# Nanobody mutations at the TNase-like domain of Drosophila SND1

A phenylalanine set in a β-strand is the most distinctive residue of the site examined here, on the TNase-like domain of Staphylococcal nuclease domain-containing protein 1 (SND1) from Drosophila melanogaster.

Target sequence: NPVKAIIEHVRDGSTVRAFLLPDFHYITLMISGIRCPGVKLDADGKPDLSVKVPFADEARYYVETRLLQRDVEIRLESVNNSNFIGTILYPKGNIAESLLREGLAKCVDWSMAVMKTGTDKLRAAERFAKEKRLRQWQD

Starting nanobody (VHH) sequence: QVQLQESGGGLVQAGGSLRLSCTTSGFTGLLEVNSWFRQAPGEEREFVGAIIWTLGLTDYADSVKGRFTISRDNAKNTFYLQMNSLKTEDTAVYYCAKSNRYRGRLSEDNYDYWGQGTQVTVSS

Modelled complex:
């Protein structure tokens, strides 16, 4: 069952920090089924701002403007060490589907494998972006 | 106050089965983690398996995958370790452990509350 949550911080388009309600457990969540372009890390694990990753800032901004500091529902689907993997549900549905339809994310097979439902919708959204040659699919 | 109490240990022949129980008292939270560890004579305590109960997410040590299963009965505040196809190397003192919040599953340091242990001996 989904749990209510508040998105506190958006690390990149496919990774957020959230408080799970009602207990306010603070977690890192990777969005199930997808990967957005992200910031490259240096040898110390810190952002390497000298490397520009196409669409990384736009993907992060897309998620920030729609999810940051808002009440959402999260379906937790897996955990890998200290990071949870899950689906974020907001008023327009699954944020992963929204990102895929815009060309701001790509499907990731291992991550889709942890999802119990909804993988077909993700693949359809990705196909839509490919056919329209949106963002990451420009050529 | 959280108290944990194991039961169900004993002597069993290789190939046999045994079910351990751990009765807990205290609050159950959204991200409560329940786990089993074991310690053979002369060895360090090692992870056996864990469950994040409300999410149904389980993880097991490679040495027990497919043979051991963790389950929970919320009505009885009890979680279990079902051990099948037991081997002599499974001989150890088994401990149950609990944390009311998630910090990881594999390390002893992830758990705040521990039972006293129950002996499992697997004879050939």
């Amino acid at each position: 069952n989904p749990v209510k949550a508040i998105i506190e911080h958006v690390r990149d388009g496919s990774t957020v920090r959230a408080f799970l309600l009602p207990d306010f457990h603070y977690i890192t969540l990777m969005i199930s089924g997808i990967r957005c372009p992200g910031v490259k890390l240096d040898a110390d694990g810190k952002p390497d701002l000298s490397v520009k990753v196409p669409f990384a800032d736009e993907a992060r901004y897309y998620v920030e403007t729609r999810l940051l500091q808002r009440d959402v529902e999260i379906r937790l689907e897996s955990v890998n060490n200290s990071n949870f993997i899950g689906t974020i549900l907001y008023p327009k549905g699954n944020i992963a589907e929204s990102l895929l339809r815009e060309g701001l994310a790509k499907c990731v097979d291992w991550s889709m494998a942890v999802m119990k439902t909804g993988t077909d919708k993700l693949r359809a959204a990705e196909r839509f972006a490919k056919e329209k040659r949106l963002r990451q699919w420009q050529d | 106050q959280v108290q944990l109490q194991e039961s169900g240990g004993g002597l069993v022949q290789a190939g046999g089965s045994l079910r351990l129980s751990c009765t807990t008292s205290g609050f159950t939270g959204l991200l409560e983690v329940n786990s089993w560890f074991r310690q053979a004579p002369g060895e360090e305590r090692e992870f056996v398996g864990a469950i994040i109960w409300t999410l149904g997410l389980t993880d097991y040590a490679d040495s027990v995958k497919g043979r051991f299963t963790i389950s929970r009965d919320n009505a009885k505040n009890t979680f279990y370790l079902q051990m099948n196809s037991l081997k002599t190397e499974d001989t150890a003192v088994y401990y149950c452990a609990k944390s009311n919040r998630y910090r990881g599953r594999l390390s002893e340091d992830n758990y705040d509350y521990w039972g006293q242990g129950t002996q499992v001996t697997v004879s050939s």

All structures and outcomes were computed predictions, and real binding may differ. Numbering is sequential along each chain and follows no antibody scheme. Each round mutated the best design so far, called the template, and was compared with it. The first template was the starting nanobody, which could not be placed reliably on the target.

## Round 1: L31A/Y102L

L31A in CDR1 and Y102L in CDR3 gave a design that was predicted to bind worse. Both mutations reduced side-chain size, but neither design had a dependable pose, so contacts could not explain the result. The starting nanobody remained the template.

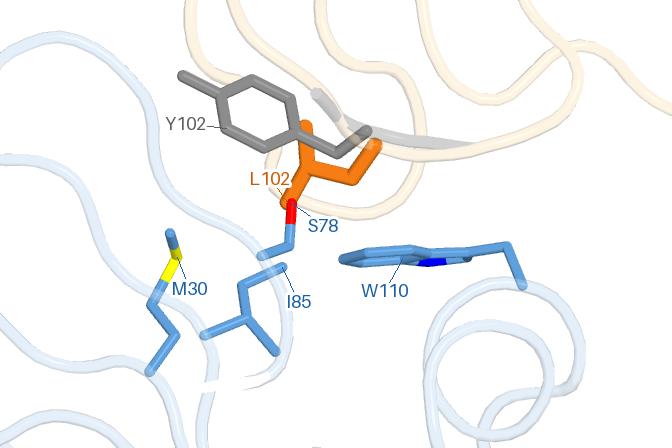
Y102L is shown with the old binder laid onto the new pose, the old side chain in gray, the new one in orange and target M30, S78, I85 and W110 in blue. Only one of the repeated predictions is pictured each time, with dashes for its possible hydrogen bonds; a bond that most other predictions lack is treated as absent in the text.

## Round 2: Y102W/R105D

With Y102W/R105D in CDR3, the nanobody was predicted to bind far better and became the template. A defined pose emerged in which binder W102 lay against target I27, V79, S82 and F84, while binder D105 touched target S82. The broad indole ring plausibly suited this mostly hydrophobic patch, although its effect could not be separated from the charge reversal at position 105.

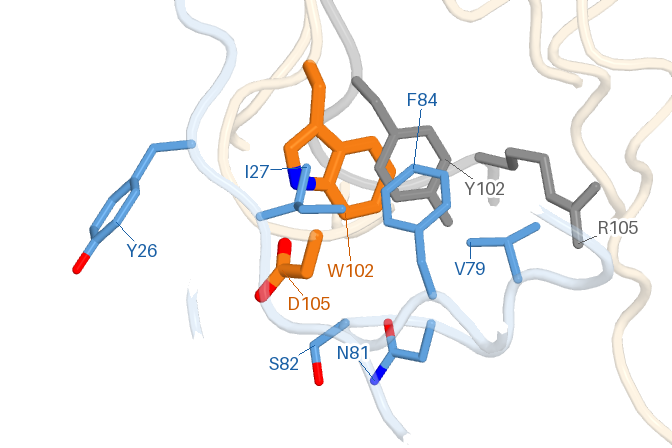
Y102W/R105D is shown with target Y26, I27, V79, N81, S82 and F84.

## Round 3: L31F/L57R

The L31F/L57R variant was predicted to bind far worse. In the template, binder L31 rested on target H25, and binder L57 in CDR2 lay across target E77, S78, V79 and F84. The variant had no reliable pose. Either a bulky ring at 31 or a long, charged side chain at 57 could have disrupted the fit.

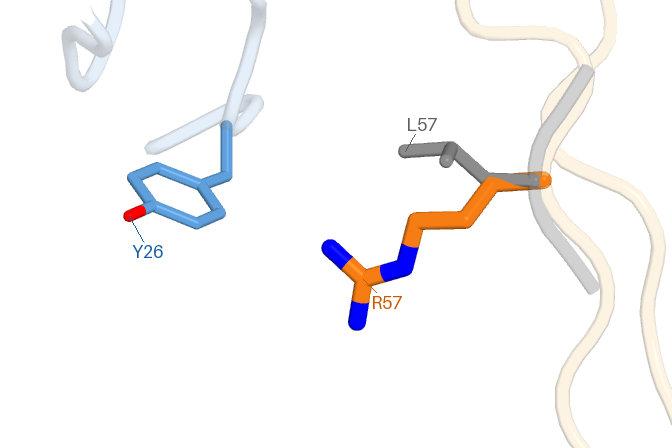
L57R is shown with target Y26, with the old binder laid onto the new pose.

## Round 4: D59L/L106Q

Predicted binding was worse after D59L/L106Q. Binder D59 in CDR2 had hydrogen-bonded to the backbone of target N81, which a leucine side chain cannot do, and its replacement leaned on target V79 instead. Binder L106 in CDR3 had packed against target N81 and shared a main-chain hydrogen bond with it, whereas glutamine only grazed it.

Binder L30 gained contact with target V3 and L20, and binder L57 exchanged target V79 for L76, but binder W102 and D105 both lost target S82. A looser hold on the target's N81–S82 loop may have outweighed the added hydrophobic contacts.

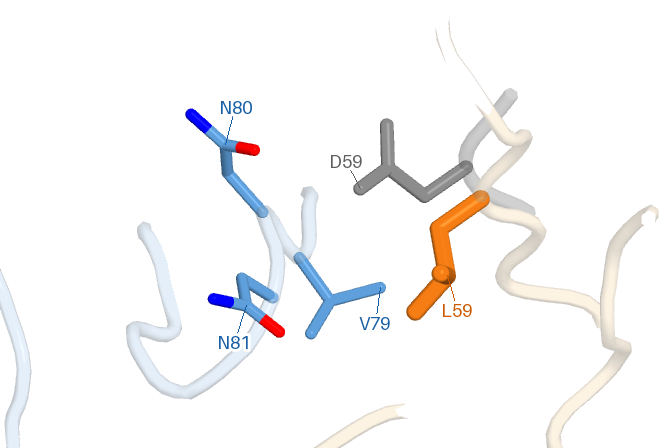
D59L is shown with target V79, N80 and N81.

## Round 5: L55Y/W102S

L55Y/W102S produced a nanobody predicted to bind far worse. Binder L55 in CDR2 had met target L76, and binder W102 had covered the patch around target I27 and F84. Afterwards the binder could not be placed with confidence. Serine seemed too small and polar to replace the indole, though the larger residue at 55 may also have interfered.

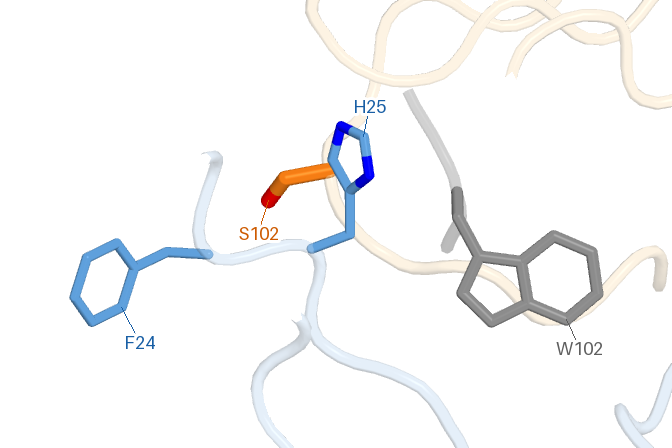
W102S is shown with target F24 and H25, with the old binder laid onto the new pose.

## Round 6: L57Y/D105S

The design carrying L57Y/D105S was predicted to bind far worse. The template had binder L57 against target E77, S78, V79 and F84, and binder D105 against target S82, but the variant had no settled pose. Tyrosine may have been too large for the leucine's place on the strand, although neither mutation was tested alone.

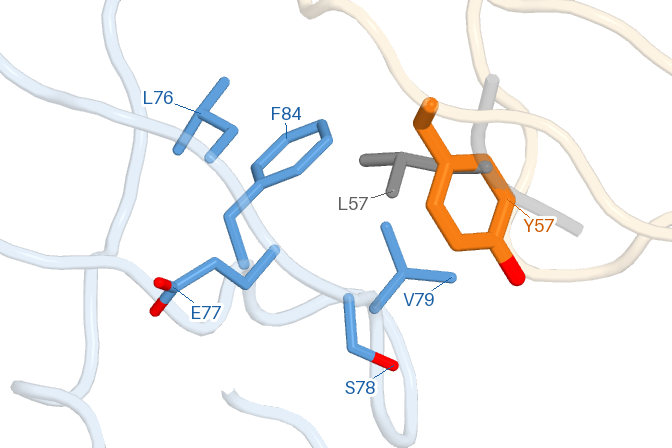
L57Y is shown with target L76, E77, S78, V79 and F84.

## Round 7: W102L

With W102L alone, the nanobody was predicted to bind far worse. Removing the ring that spanned target I27, V79, S82 and F84 was enough to leave the pose uncertain. Because leucine is also hydrophobic, the result suggested that this patch needed the area or flat shape of tryptophan as well as a nonpolar partner.

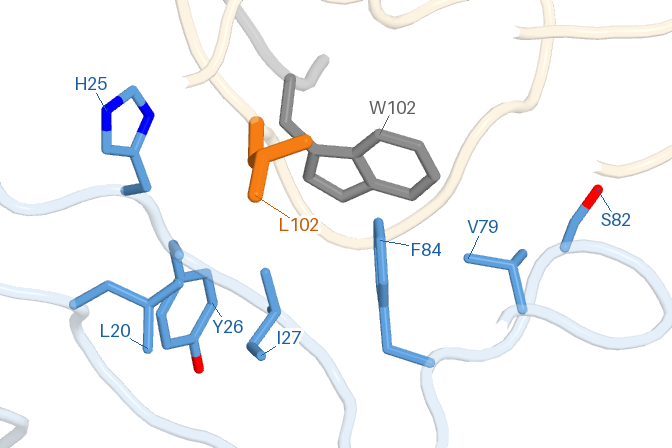
W102L is shown with target L20, H25, Y26, I27, V79, S82 and F84.

## Round 8: L57H/W102Y

Far worse binding was predicted for L57H/W102Y. Both original residues had touched target F84, and no trustworthy pose remained without them. Histidine made position 57 more polar, while tyrosine restored the starting residue at 102. The outcome was consistent with a smaller aromatic ring being inadequate at 102, but the histidine could also have been responsible.

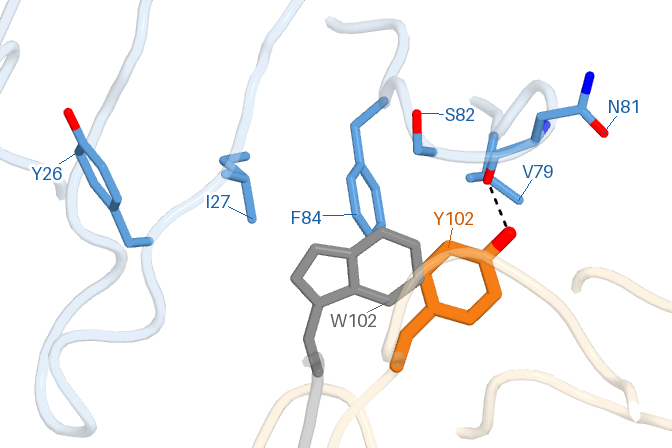
W102Y is shown with target Y26, I27, V79, N81, S82 and F84.

## Round 9: L57R

The single mutant L57R was predicted to bind far worse. Leucine's packing on target E77, S78, V79 and F84 gave way to an uncertain pose, even though arginine could in principle pair with the glutamate. This surface appeared to prefer a compact, nonpolar side chain. L57R was therefore sufficient for a large loss like that in round 3, leaving the effect of L31F unresolved.

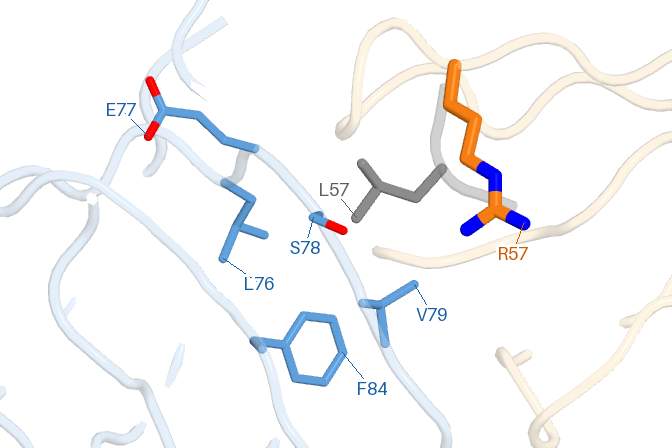
L57R is shown with target L76, E77, S78, V79 and F84.

## Round 10: L31F/R101L

Combining L31F with R101L gave a design predicted to bind far worse. Binder L31 had rested against target H25, while binder R101 in CDR3 had only brushed target F24 and H25. The variant could not be positioned reliably. Both designs containing F31 had now fared poorly, which hinted at crowding there, but each carried a second mutation.

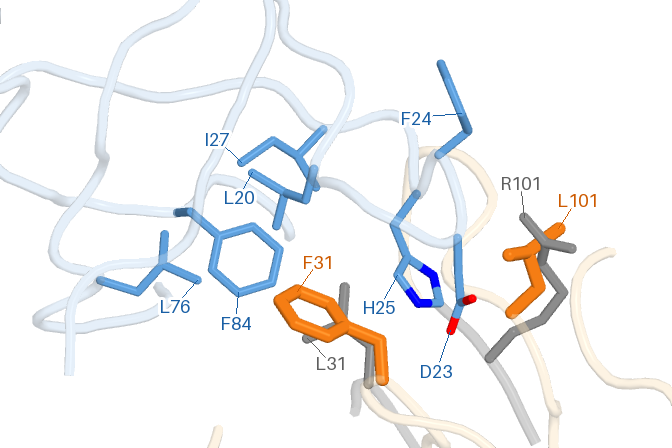
L31F/R101L is shown with target L20, D23, F24, H25, I27, L76 and F84.

## Round 11: G29N/T54K

The G29N/T54K variant was predicted to bind far better and replaced the template. In CDR1, binder G29 had made no lasting contact, whereas asparagine formed a hydrogen bond to target H25. Position 54 in CDR2 had no stable contact as either threonine or lysine.

Binder L30 gained target V3, binder L31 gained target L20, and binder L57 moved from target V79 to L76. Better seating of CDR1 was one plausible explanation, but an indirect contribution from K54 could not be excluded.

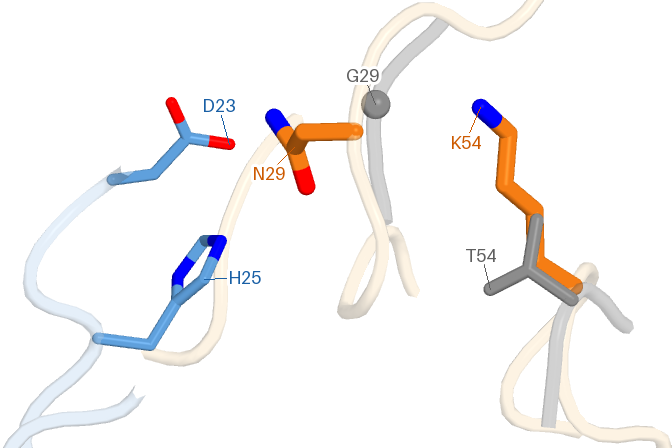
G29N/T54K is shown with target D23 and H25.

## Round 12: L106Y

With L106Y, the nanobody was predicted to bind better, and the mutation was carried forward. Leucine had packed against target N81 and made a backbone hydrogen bond to it, while tyrosine lay against target S82. New hydrogen bonds joined binder D59 to the backbone of target S82, binder framework residue K65 to target N80, and binder R101 to the backbone of target D23.

Binder L57 lost target F84, and binder D105 lost its packing on target N81 and S82. The gain belonged to the tyrosine, but may have arisen through this wider adjustment of polar contacts.

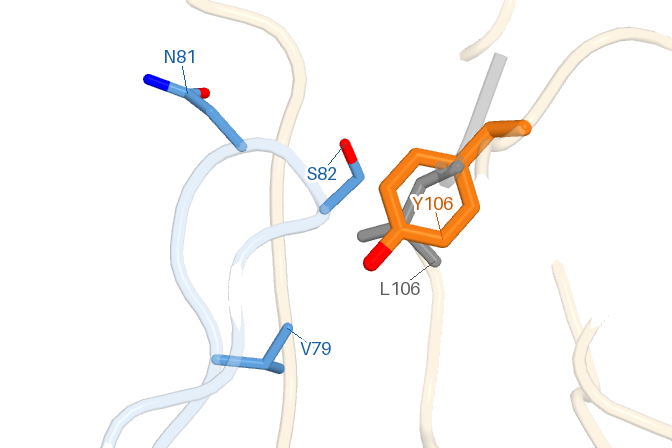
L106Y is shown with target V79, N81 and S82.

## Round 13: D59H/D105H

D59H/D105H yielded a design predicted to bind far worse. Binder D59 had packed against target V79 and N80 and hydrogen-bonded to the backbone of target N81 and S82. Histidine there made only a hydrogen bond to N81. At position 105, a marginal contact with target S82 disappeared.

Binder L31 also lost target L20 and F84, and binder L57 traded target L76 for F84, while binder L30 gained target L20 and D23. A carboxylate is well suited to accepting hydrogen bonds from a loop's backbone amides, so losing D59 was the likelier cause, though it was not isolated.

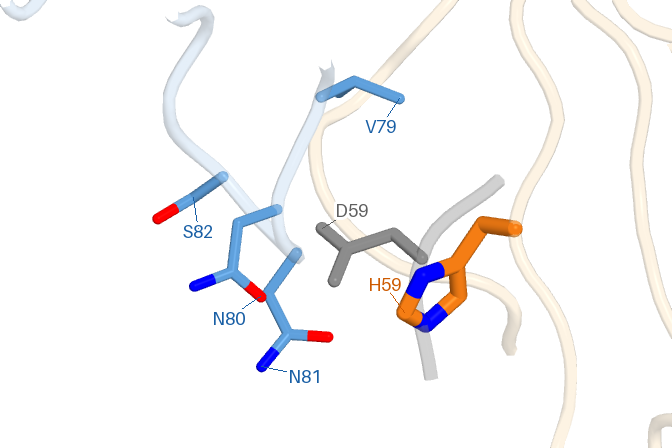
D59H is shown with target V79, N80, N81 and S82.

## Round 14: N29F/N100D

Predicted binding was about the same after N29F/N100D, and the template was kept. In this template, binder N29 only skimmed target D23 and H25. Phenylalanine settled against target D23, while position 100 had no persistent contact before or after. Binder L30 and L31 gained backbone hydrogen bonds to target D23 and H25, respectively, and binder R101 lost its bond to the backbone of target F24. These changes may have offset one another.

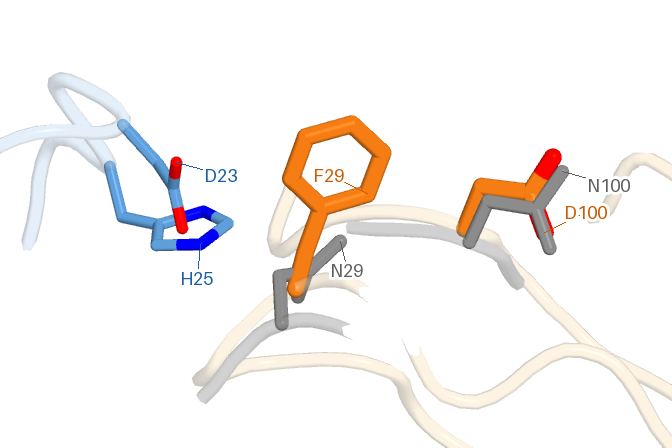
N29F/N100D is shown with target D23 and H25.

## Round 15: N29S/D105N

The N29S/D105N design was predicted to bind about as well as the template and was not adopted. Binder S29 hydrogen-bonded to target H25, and binder N105, like the aspartate, scarcely reached target S82. Binder L57 gained target F84 and binder D59 gained packing on target N81, while binder L30 lost target V3 and binder R101 lost its bond to target F24. The negative charge at 105 thus appeared dispensable in this setting.

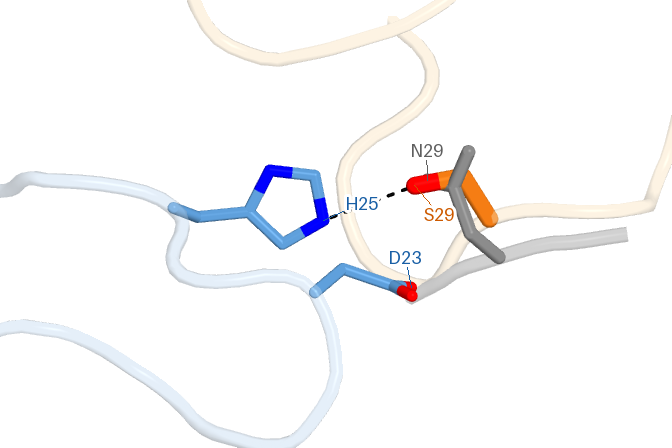
N29S is shown with target D23 and H25.

## Round 16: L31N/W102V

After L31N/W102V, the nanobody was predicted to bind far worse. Binder L31 had contacted target L20, H25 and F84, whereas asparagine touched and hydrogen-bonded to target D23. Binder W102 had covered target I27, S82 and F84, whereas valine lay on target H25 and made backbone hydrogen bonds with H25 and Y26.

The pose shifted, taking binder L57 from target L76 and E77 to V79 and F84, bringing binder L55 onto target L20, and parting binder L30 from target V3. The new hydrogen bonds apparently did not make up for the hydrophobic packing lost at 31 and 102.

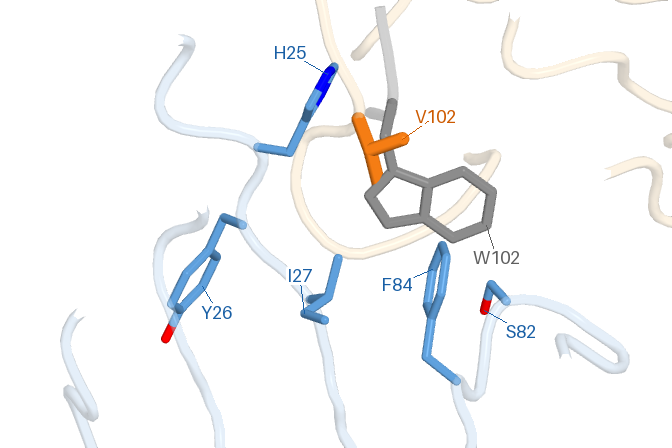
W102V is shown with target H25, Y26, I27, S82 and F84.

## The G29N/T54K/Y102W/R105D/L106Y design

The best design was the template established in round 12, which also carried the mutations from rounds 2 and 11. It was predicted to bind far better than the starting nanobody, with a confidently modelled interface.

Final sequence: QVQLQESGGGLVQAGGSLRLSCTTSGFTNLLEVNSWFRQAPGEEREFVGAIIWKLGLTDYADSVKGRFTISRDNAKNTFYLQMNSLKTEDTAVYYCAKSNRWRGDYSEDNYDYWGQGTQVTVSS

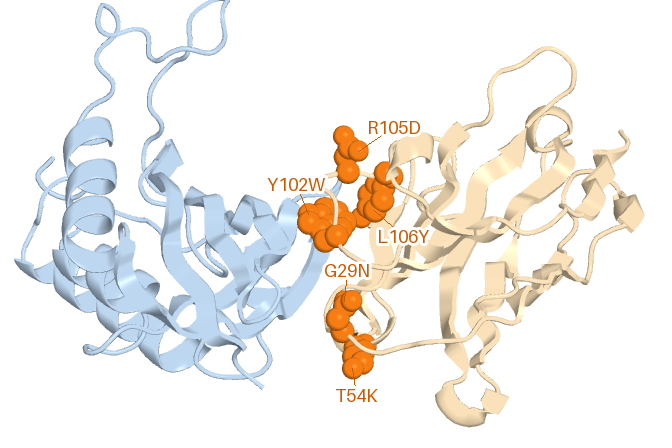
The whole final complex is shown with the target in pale blue, the binder in pale orange and the side chains that differ from the start as orange spheres.

## What the target wants from a binder

The predictions favored hydrophobic coverage of target F84 and the surrounding strands. Binder W102, L31 and I52 all met that phenylalanine, with W102 extending to target I27 and L31 to target L20 and H25. Binder L55 and L57 covered target L76, and binder L30 reached target V3. Single mutations supported tryptophan over leucine at 102 and leucine over arginine at 57. Support for the leucines at 31 and 55 came only from paired mutations, and L30 and I52 were never varied.

Around this core, the predictions favored polar partners for the target's loops. Binder D59 bonded to the backbone of target N81 and S82, binder K65 to target N80 and N81, and binder R101 to the backbone of target D23 and F24. Tyrosine was preferred to leucine at binder position 106, beside target S82. Binder position 29 was more permissive, accommodating asparagine, serine or phenylalanine in the combinations tried.

The changes to avoid, on these predictions, were a smaller side chain at 102 and arginine at 57. Less certainly, they included aromatic rings at 55 or 57, a bulkier or polar residue at 31, and loss of the aspartate at 59.